# Mutations in a nanobody designed against a DUF551 protein

The target was a DUF551 domain-containing protein from Pseudomonadota.

Target sequence: MSHLKDKLPKNWVLIQEEKESIFSNELKRELILGHVLFDKKAVAIARKEGEDDILFFFENQEDQYAEVHLTWNHETNPIWPSTLLFRSFNDWKKTIEDDDSE

Starting nanobody, numbered sequentially: EVQLVESGGRLVRTGGSLRLSCAASGYTFRRYEMGWFRQAPGKEREVVAAISPNGLQTWYADSVKGRFTISRDNAKNTVYLQMNSLKPEDTAVYYCARADHSRNSPDMGERFDYWGQGTQVTVSS

The predicted pose of the binder on its target:
């Protein structure tokens, strides 16, 4: 976990341990049955500065990372919050770097 | 600039099938929810299907559940609508749409802010 701070893409920062539960609890609050992340144990890792995009880690699944655009609403439709899944940290980082080059 | 170009609309018989495609450009397609809307003559545009960025969560209006399937191919920047068991009441201009992340409406249709030009689907008796 801590080794990831040196690997984060531009404009992404680690979430401080004291603040992690703010984001993981908010994710849980926004999820309803049918969402791909419903009832999964998430740990918030990093956030995009100035935005509601959060990288979450999941220990016991094939796609271990999810980038989520939190809405700060109690959602009623499992399409939201907007979620991208990644098998690894490096797969996620590569997509961020590709997106930034556009 | 964001561009959404629908294709595949045509005349089909009742009970027939049709697949619509939407080519997207000008934005990072894989990051956005996409939807299909339709507008019949004299009616308001209505959302008929929506799909999450990862393609794993879908939503359908009651009038099309079990008959329509939305899908996407993020490698091709394309969203699809497979329409089966078509009825005359499905006759409409069909629009591809992209979600606007600044919108947090509980109304599904109000979450979308960009539409293409549309493709005409006509279902004959």
């Amino acid at each position: 976990m801590s080794h990831l701070k040196d690997k984060l893409p531009k404009n992404w920062v680690l979430i401080q341990e004291e603040k992690e539960s703010i984001f993981s609890n908010e994710l849980k609050r926004e999820l309803i049955l049918g969402h791909v992340l419903f009832d999964k144990k998430a740990v918030a890792i990093a956030r995009k500065e100035g935005e509601d995009d959060i990288l979450f880690f999941f220990e016991n699944q094939e796609d271990q990372y999810a980038e989520v655009h939190l809405t700060w609403n109690h959602e009623t439709n499992p399409i939201w919050p907007s979620t991208l899944l990644f098998r690894s940290f490096n797969d996620w980082k590569k997509t961020i770097e590709d997106d930034d080059s556009e | 600039e964001v561009q959404l170009v629908e294709s595949g609309g045509r005349l089909v018989r009742t009970g027939g099938s049709l697949r619509l495609s939407c080519a997207a450009s000008g934005y990072t397609f894989r990051r956005y929810e996409m939807g299909w809307f339709r507008q019949a003559p004299g009616k308001e545009r209505e959302v008929v299907a929506a799909i999450s960025p990862n393609g794993l969560q879908t939503w359908y209006a009651d009038s099309v559940k079990g008959r329509f399937t939305i899908s996407r191919d993020n490698a091709k920047n394309t969203v699809y609508l497979q329409m089966n068991s078509l009825k005359p009441e499905d006759t409409a201009v069909y629009y591809c749409a992209r979600a606007d992340h600044s919108r947090n409406s509980p109304d599904m249709g109000e979450r979308f802010d960009y539409w293409g030009q549309g493709t005409q689907v006509t279902v004959s008796s």

All structures and outcomes were computational predictions, and none was tested by experiment.

## CDR2 and the contacts around target Trp80

The first mutation, Asn54Thr, replaced a CDR2 residue that hydrogen-bonded to the backbone of target Thr83. The mutant ranked better and became the working design. Thr54 only grazed target Thr83, Leu84 and Leu85, while target Trp80 gained packing from binder Ala99 but lost Met108 packing and a Glu33 hydrogen bond. These contacts did not clearly explain the gain.

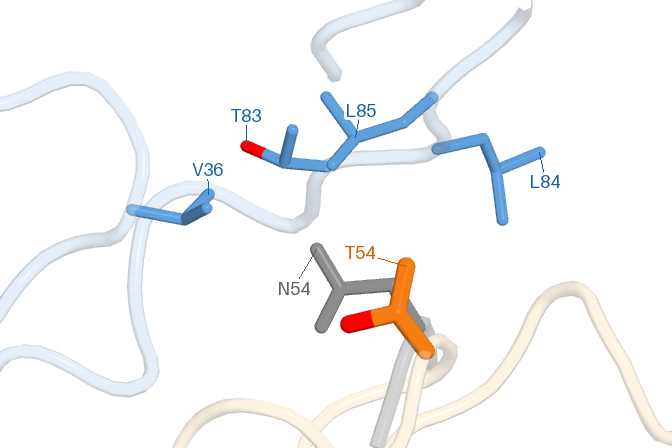
Asn54Thr beside target Thr83, Leu84 and Leu85, with the old side chain gray, the new one orange and target residues blue. These views use one predicted model apiece and draw its polar contacts as dashes; the text goes by what most predictions agree on, which may be fewer bonds.

Arg30Asn, Gln57Tyr and Arg111Met were combined. Arg30 had formed a salt bridge with target Asp99, Gln57 had rested on target His35, Val36, Pro78 and Ile79, and Arg111 had paired with target Glu75 while lying against Trp80. Predicted affinity fell sharply. No reliable binding pose emerged, possibly because two salt bridges were removed at once.

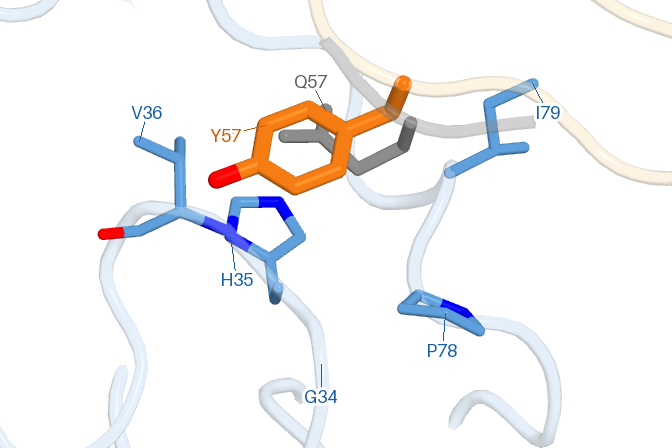
Gln57Tyr near target His35, Val36, Pro78 and Ile79.

Arg111Met was then joined by Glu33Asn and Ser52Ile. Glu33 had contacted target Ile79, Trp80 and Ser82, hydrogen-bonding to the serine, and Ser52 had brushed Ile79. This mutant ranked far worse. Its placement was uncertain, leaving the cause unresolved.

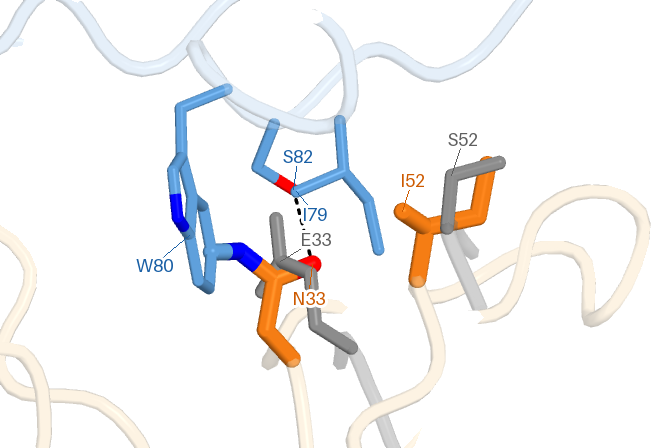
Glu33Asn and Ser52Ile beside target Ile79, Trp80 and Ser82.

Arg30Lys, Glu33Arg and Thr54Ser altered the contacts with target Asp99, the Trp80 loop and the Thr83–Leu85 strand, respectively. A large drop in predicted affinity followed. The complex could not be modelled confidently; a long arginine may have crowded the loop.

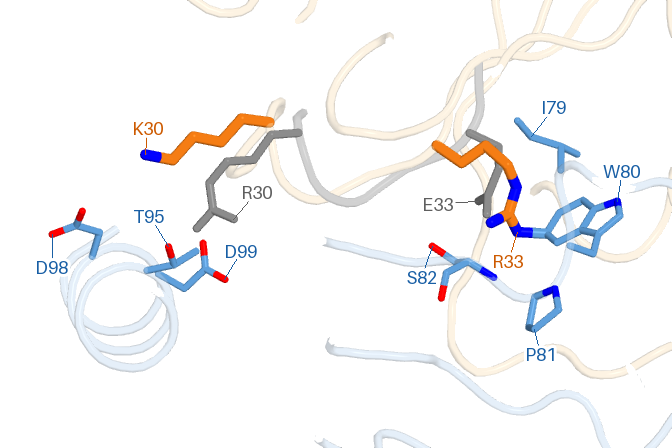
Glu33Arg and Arg30Lys with target Ile79, Trp80, Ser82 and Asp99.

## The target's Leu84 strand and its flanks

Thr54Arg put a long, charged side chain where threonine had lightly touched target Thr83, Leu84 and Leu85. It ranked worse. Arg54 formed a salt bridge with target Asp63 and lay against Leu85, and CDR3 gained contacts, but binder Gln57 lost its packing against target Pro78 and Ile79. Accommodating arginine may have cost more than the salt bridge returned.

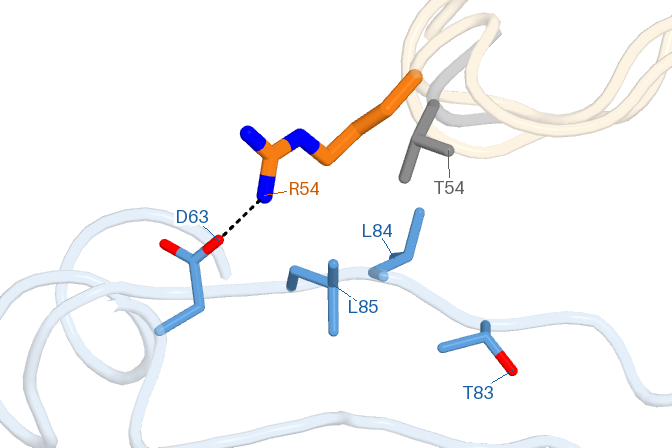
Thr54Arg with target Asp63, Thr83, Leu84 and Leu85.

Arg30Lys, Arg31Leu and Arg111Ser replaced three arginines paired with target acids: Arg30 with Asp99, Arg31 with Glu67 and Asp99, and Arg111 with Glu75. Predicted affinity fell steeply. Lys30 merely skimmed target Leu84, Leu31 met target Leu84, Thr95 and Asp99, and Ser111 still touched target Trp80. Packing apparently could not compensate for the lost salt bridges.

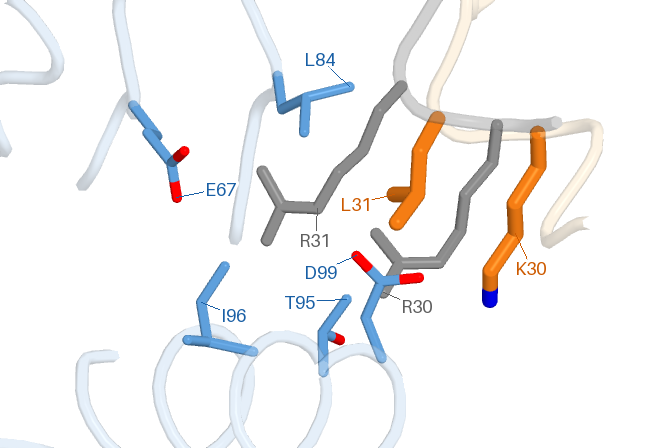
Arg31Leu and Arg30Lys near target Glu67, Leu84, Thr95 and Asp99.

Gln57Glu added a charge to the residue lying on target His35, Val36, Pro78 and Ile79. The ranking was essentially unchanged, and the working design kept glutamine. Glu57 traded packing against target Val36 for a hydrogen bond to its backbone, and the backbone of binder Arg31 bonded to target Ser82. Similar shape probably let either side chain serve.

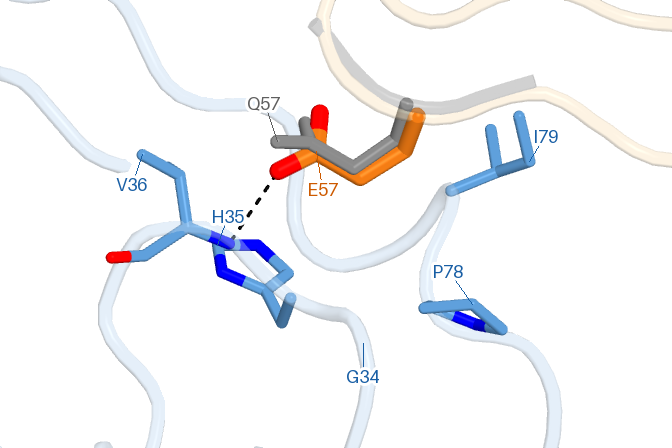
Gln57Glu among target His35, Val36, Pro78 and Ile79.

Thr54Ser removed a methyl group from the residue skirting the target's Thr83–Leu85 strand. Predicted affinity fell. Ser54 made no persistent contact, although binder Asn104 gained a hydrogen bond to the backbone of target Thr71. Threonine's branch may have filled a small space or steadied CDR2.

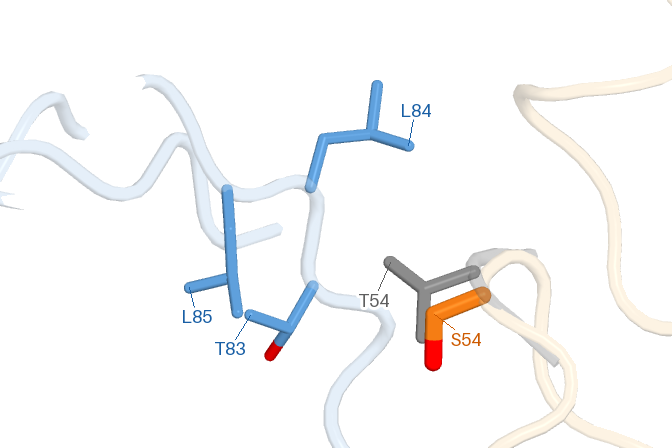
Thr54Ser beside target Thr83, Leu84 and Leu85.

## CDR1, CDR3 and the intervening strand contacts

Arg30Tyr, His101Phe and Met108Leu changed residues that had contacted target Asp99, His69 and Asn77, respectively. Predicted affinity rose, and all three entered the working design. Tyr30 lay across target Leu84, Thr95 and Asp99, hydrogen-bonding to the aspartate. Phe101 met target His69 and Ser82, while binder Leu108 and Phe112 packed against target Trp80. Broader nonpolar contact plausibly outweighed the lost salt bridge, though no single mutation could be credited.

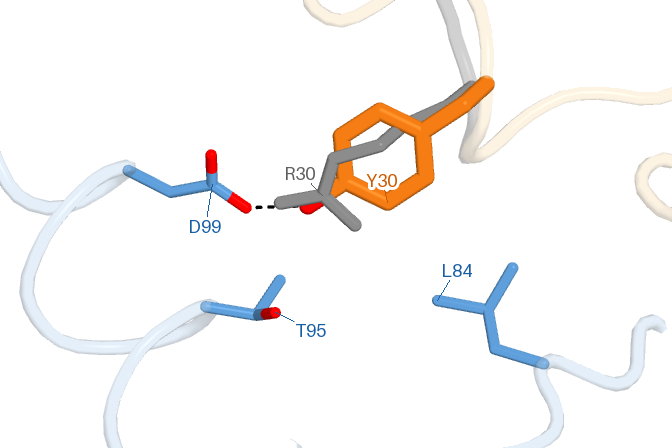
Arg30Tyr with target Leu84, Thr95 and Asp99.

Arg31Lys, Glu33Gly and Asn104Arg came next. Arg31 had bridged target Glu67 and Asp99, Glu33 had sat against the target's Trp80 loop, and Asn104 had hydrogen-bonded to target Asn73. The combination ranked far worse. No dependable pose was found, perhaps because glycine left a gap and lysine could not span both acids.

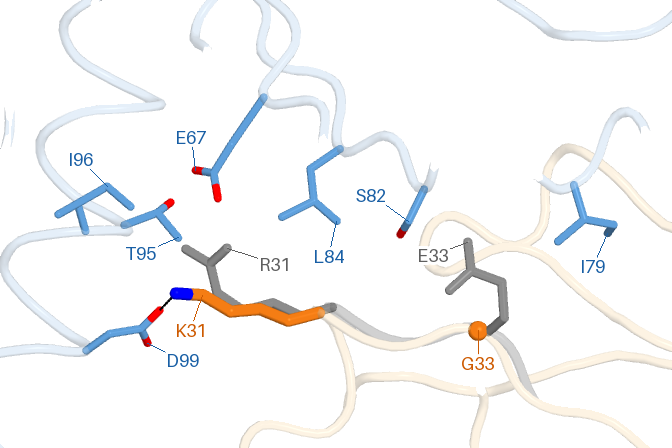
Arg31Lys and Glu33Gly with target Glu67, Ile79, Ser82 and Asp99.

Thr54Asn restored the starting residue where threonine now packed against target Leu85. Predicted affinity dropped by a wide margin. Asn54 found no stable contact, not even its original hydrogen bond, and binder Gln57 lost target His35. This suggested that the site suited a compact, partly nonpolar side chain.

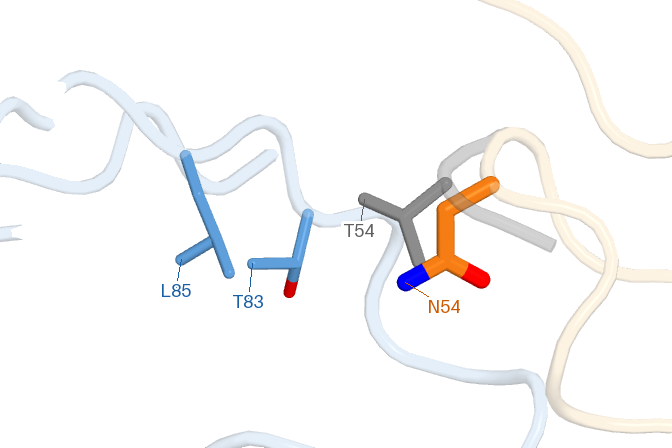
Thr54Asn beside target Thr83 and Leu85.

In CDR3, Phe101His, Asn104Gly and Leu108Phe replaced the partners of target His69 and Ser82, of Asn73, and of Trp80, respectively. The mutant ranked much worse. Phe108 reached target Asn77 and Trp80, but His101 and Gly104 retained only marginal contacts. Lost ring packing and the missing hydrogen bond to Asn73 were plausible causes.

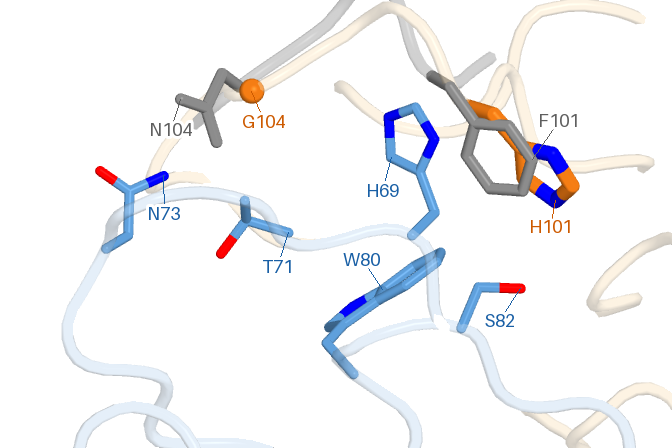
Phe101His and Asn104Gly near target His69, Asn73 and Ser82.

## The target's Val36 and Trp80 loops

Ser52Phe enlarged a residue just touching target Ile79, while Phe101Ile and Leu108Val shrank side chains lying against target His69, Ser82 and Trp80. Predicted affinity fell heavily. With no trustworthy pose, crowding in CDR2 and looser CDR3 packing remained conjectures.

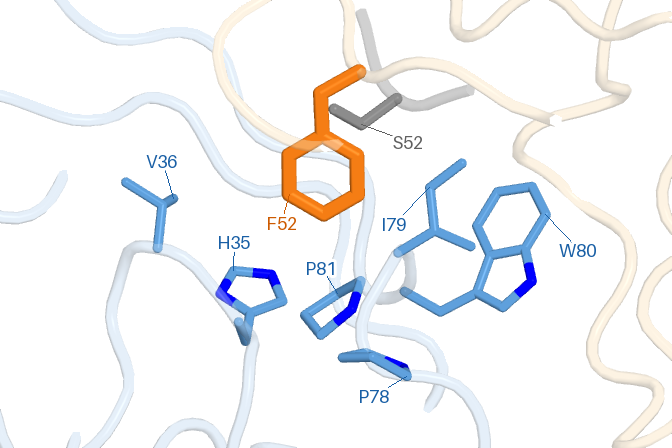
Ser52Phe near target Val36, Pro78, Ile79 and Trp80.

Pro53Asn, Thr54Glu and Gln57Phe were made together in CDR2. Pro53 had rested on target Leu84 and Thr54 on target Leu85, and Gln57 had touched both loops, by now hydrogen-bonding to the backbone of target Val36. The result ranked far below the working design. Its binding mode was unresolved, but polar groups may have suited the leucines poorly, and a phenyl ring could not supply that bond.

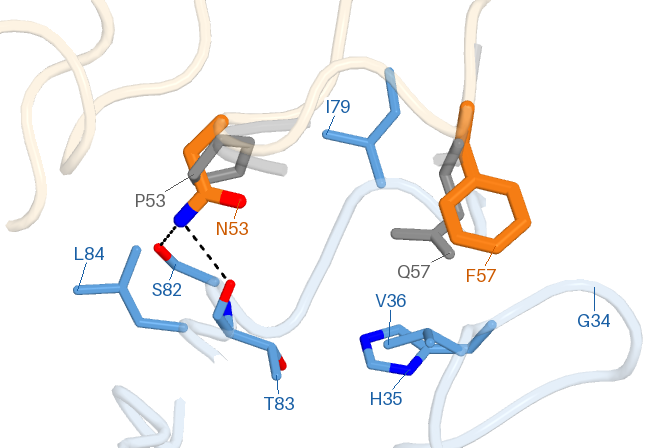
Gln57Phe and Pro53Asn with target His35, Val36, Ile79 and Leu84.

Glu33Pro, Gln57Glu and Asp113Ala followed. Glu33 had packed against the target's Trp80 loop and hydrogen-bonded to Ser82, Gln57 had spanned the two loops, and Asp113 had lacked any lasting target contact. This mutant ranked far better and became the working design. Pro33 kept the packing without the hydrogen bond, and Glu57 preserved glutamine's contacts. Binder Ala50, Leu56 and Phe101 gained contacts with target Ile79, Val36 and Trp80, respectively. Proline may have allowed a closer nonpolar fit, but its effect was not isolated; Gln57Glu alone had been neutral in an earlier background.

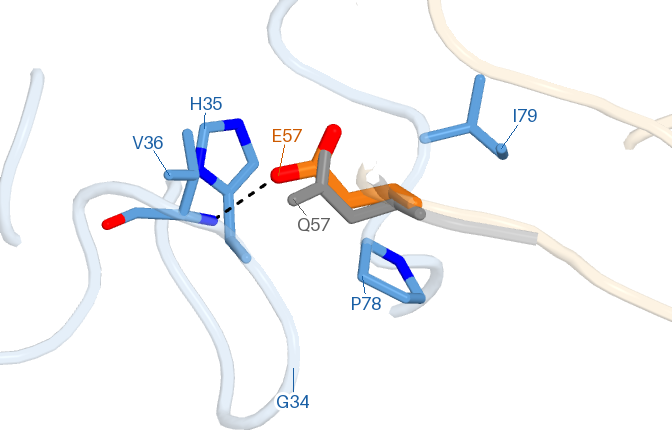
Gln57Glu beside target His35, Val36, Pro78 and Ile79.

Pro33Gly, Phe101Met and Phe112Leu removed three rings that touched target Trp80. The fall in predicted affinity was large. The nanobody shifted, Met101 and Leu112 held no steady contacts, and the Gly33 backbone hydrogen-bonded to target Ser82. Binder Arg31 and Tyr32 found new partners, but Tyr30 left target Leu84 and Thr95, and Leu56 left target Val36. Together, the rings had probably anchored the pose.

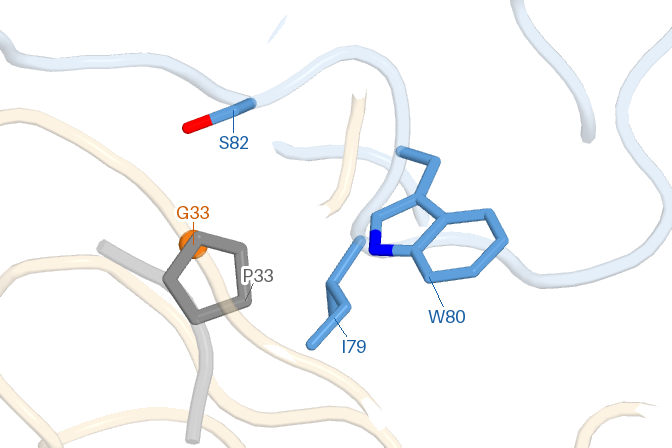
Pro33Gly with target Ile79, Trp80 and Ser82.

## The whole interface

The best design carried Arg30Tyr, Glu33Pro, Asn54Thr, Gln57Glu, His101Phe, Met108Leu and Asp113Ala. It ranked far better than the start, with a confidently predicted interface.

Final sequence: EVQLVESGGRLVRTGGSLRLSCAASGYTFYRYPMGWFRQAPGKEREVVAAISPTGLETWYADSVKGRFTISRDNAKNTVYLQMNSLKPEDTAVYYCARADFSRNSPDLGERFAYWGQGTQVTVSS

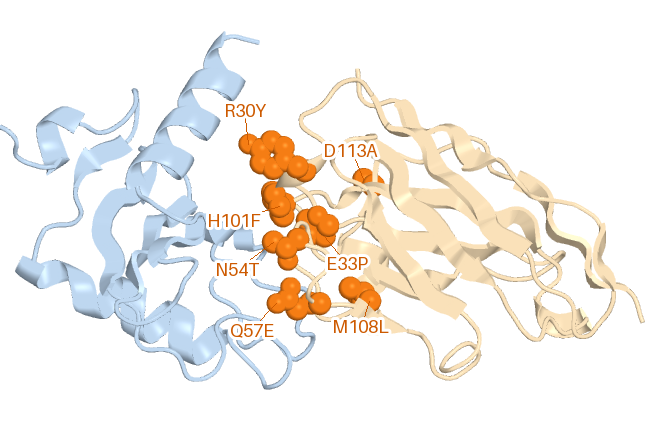
The final complex, with the target pale blue, the binder pale orange and side chains differing from the start as orange spheres.

The predictions favored surrounding target Trp80 with nonpolar binder residues: Pro33, Ala99, Phe101, Leu108 and Phe112. Around these, they favored arginines at binder positions 31 and 111 for target Glu67, Asp99 and Glu75, a hydrogen-bonding aromatic at 30, and Asn104 for target Asn73. In CDR2, threonine outranked asparagine, serine and arginine at 54, while glutamine or glutamate served at 57.

Mutants fared poorly when they stripped several salt bridges, removed the rings around target Trp80, or placed aromatics at binder positions 52 or 57. Those changes always came in combination, so the individual preferences were best supported at position 54.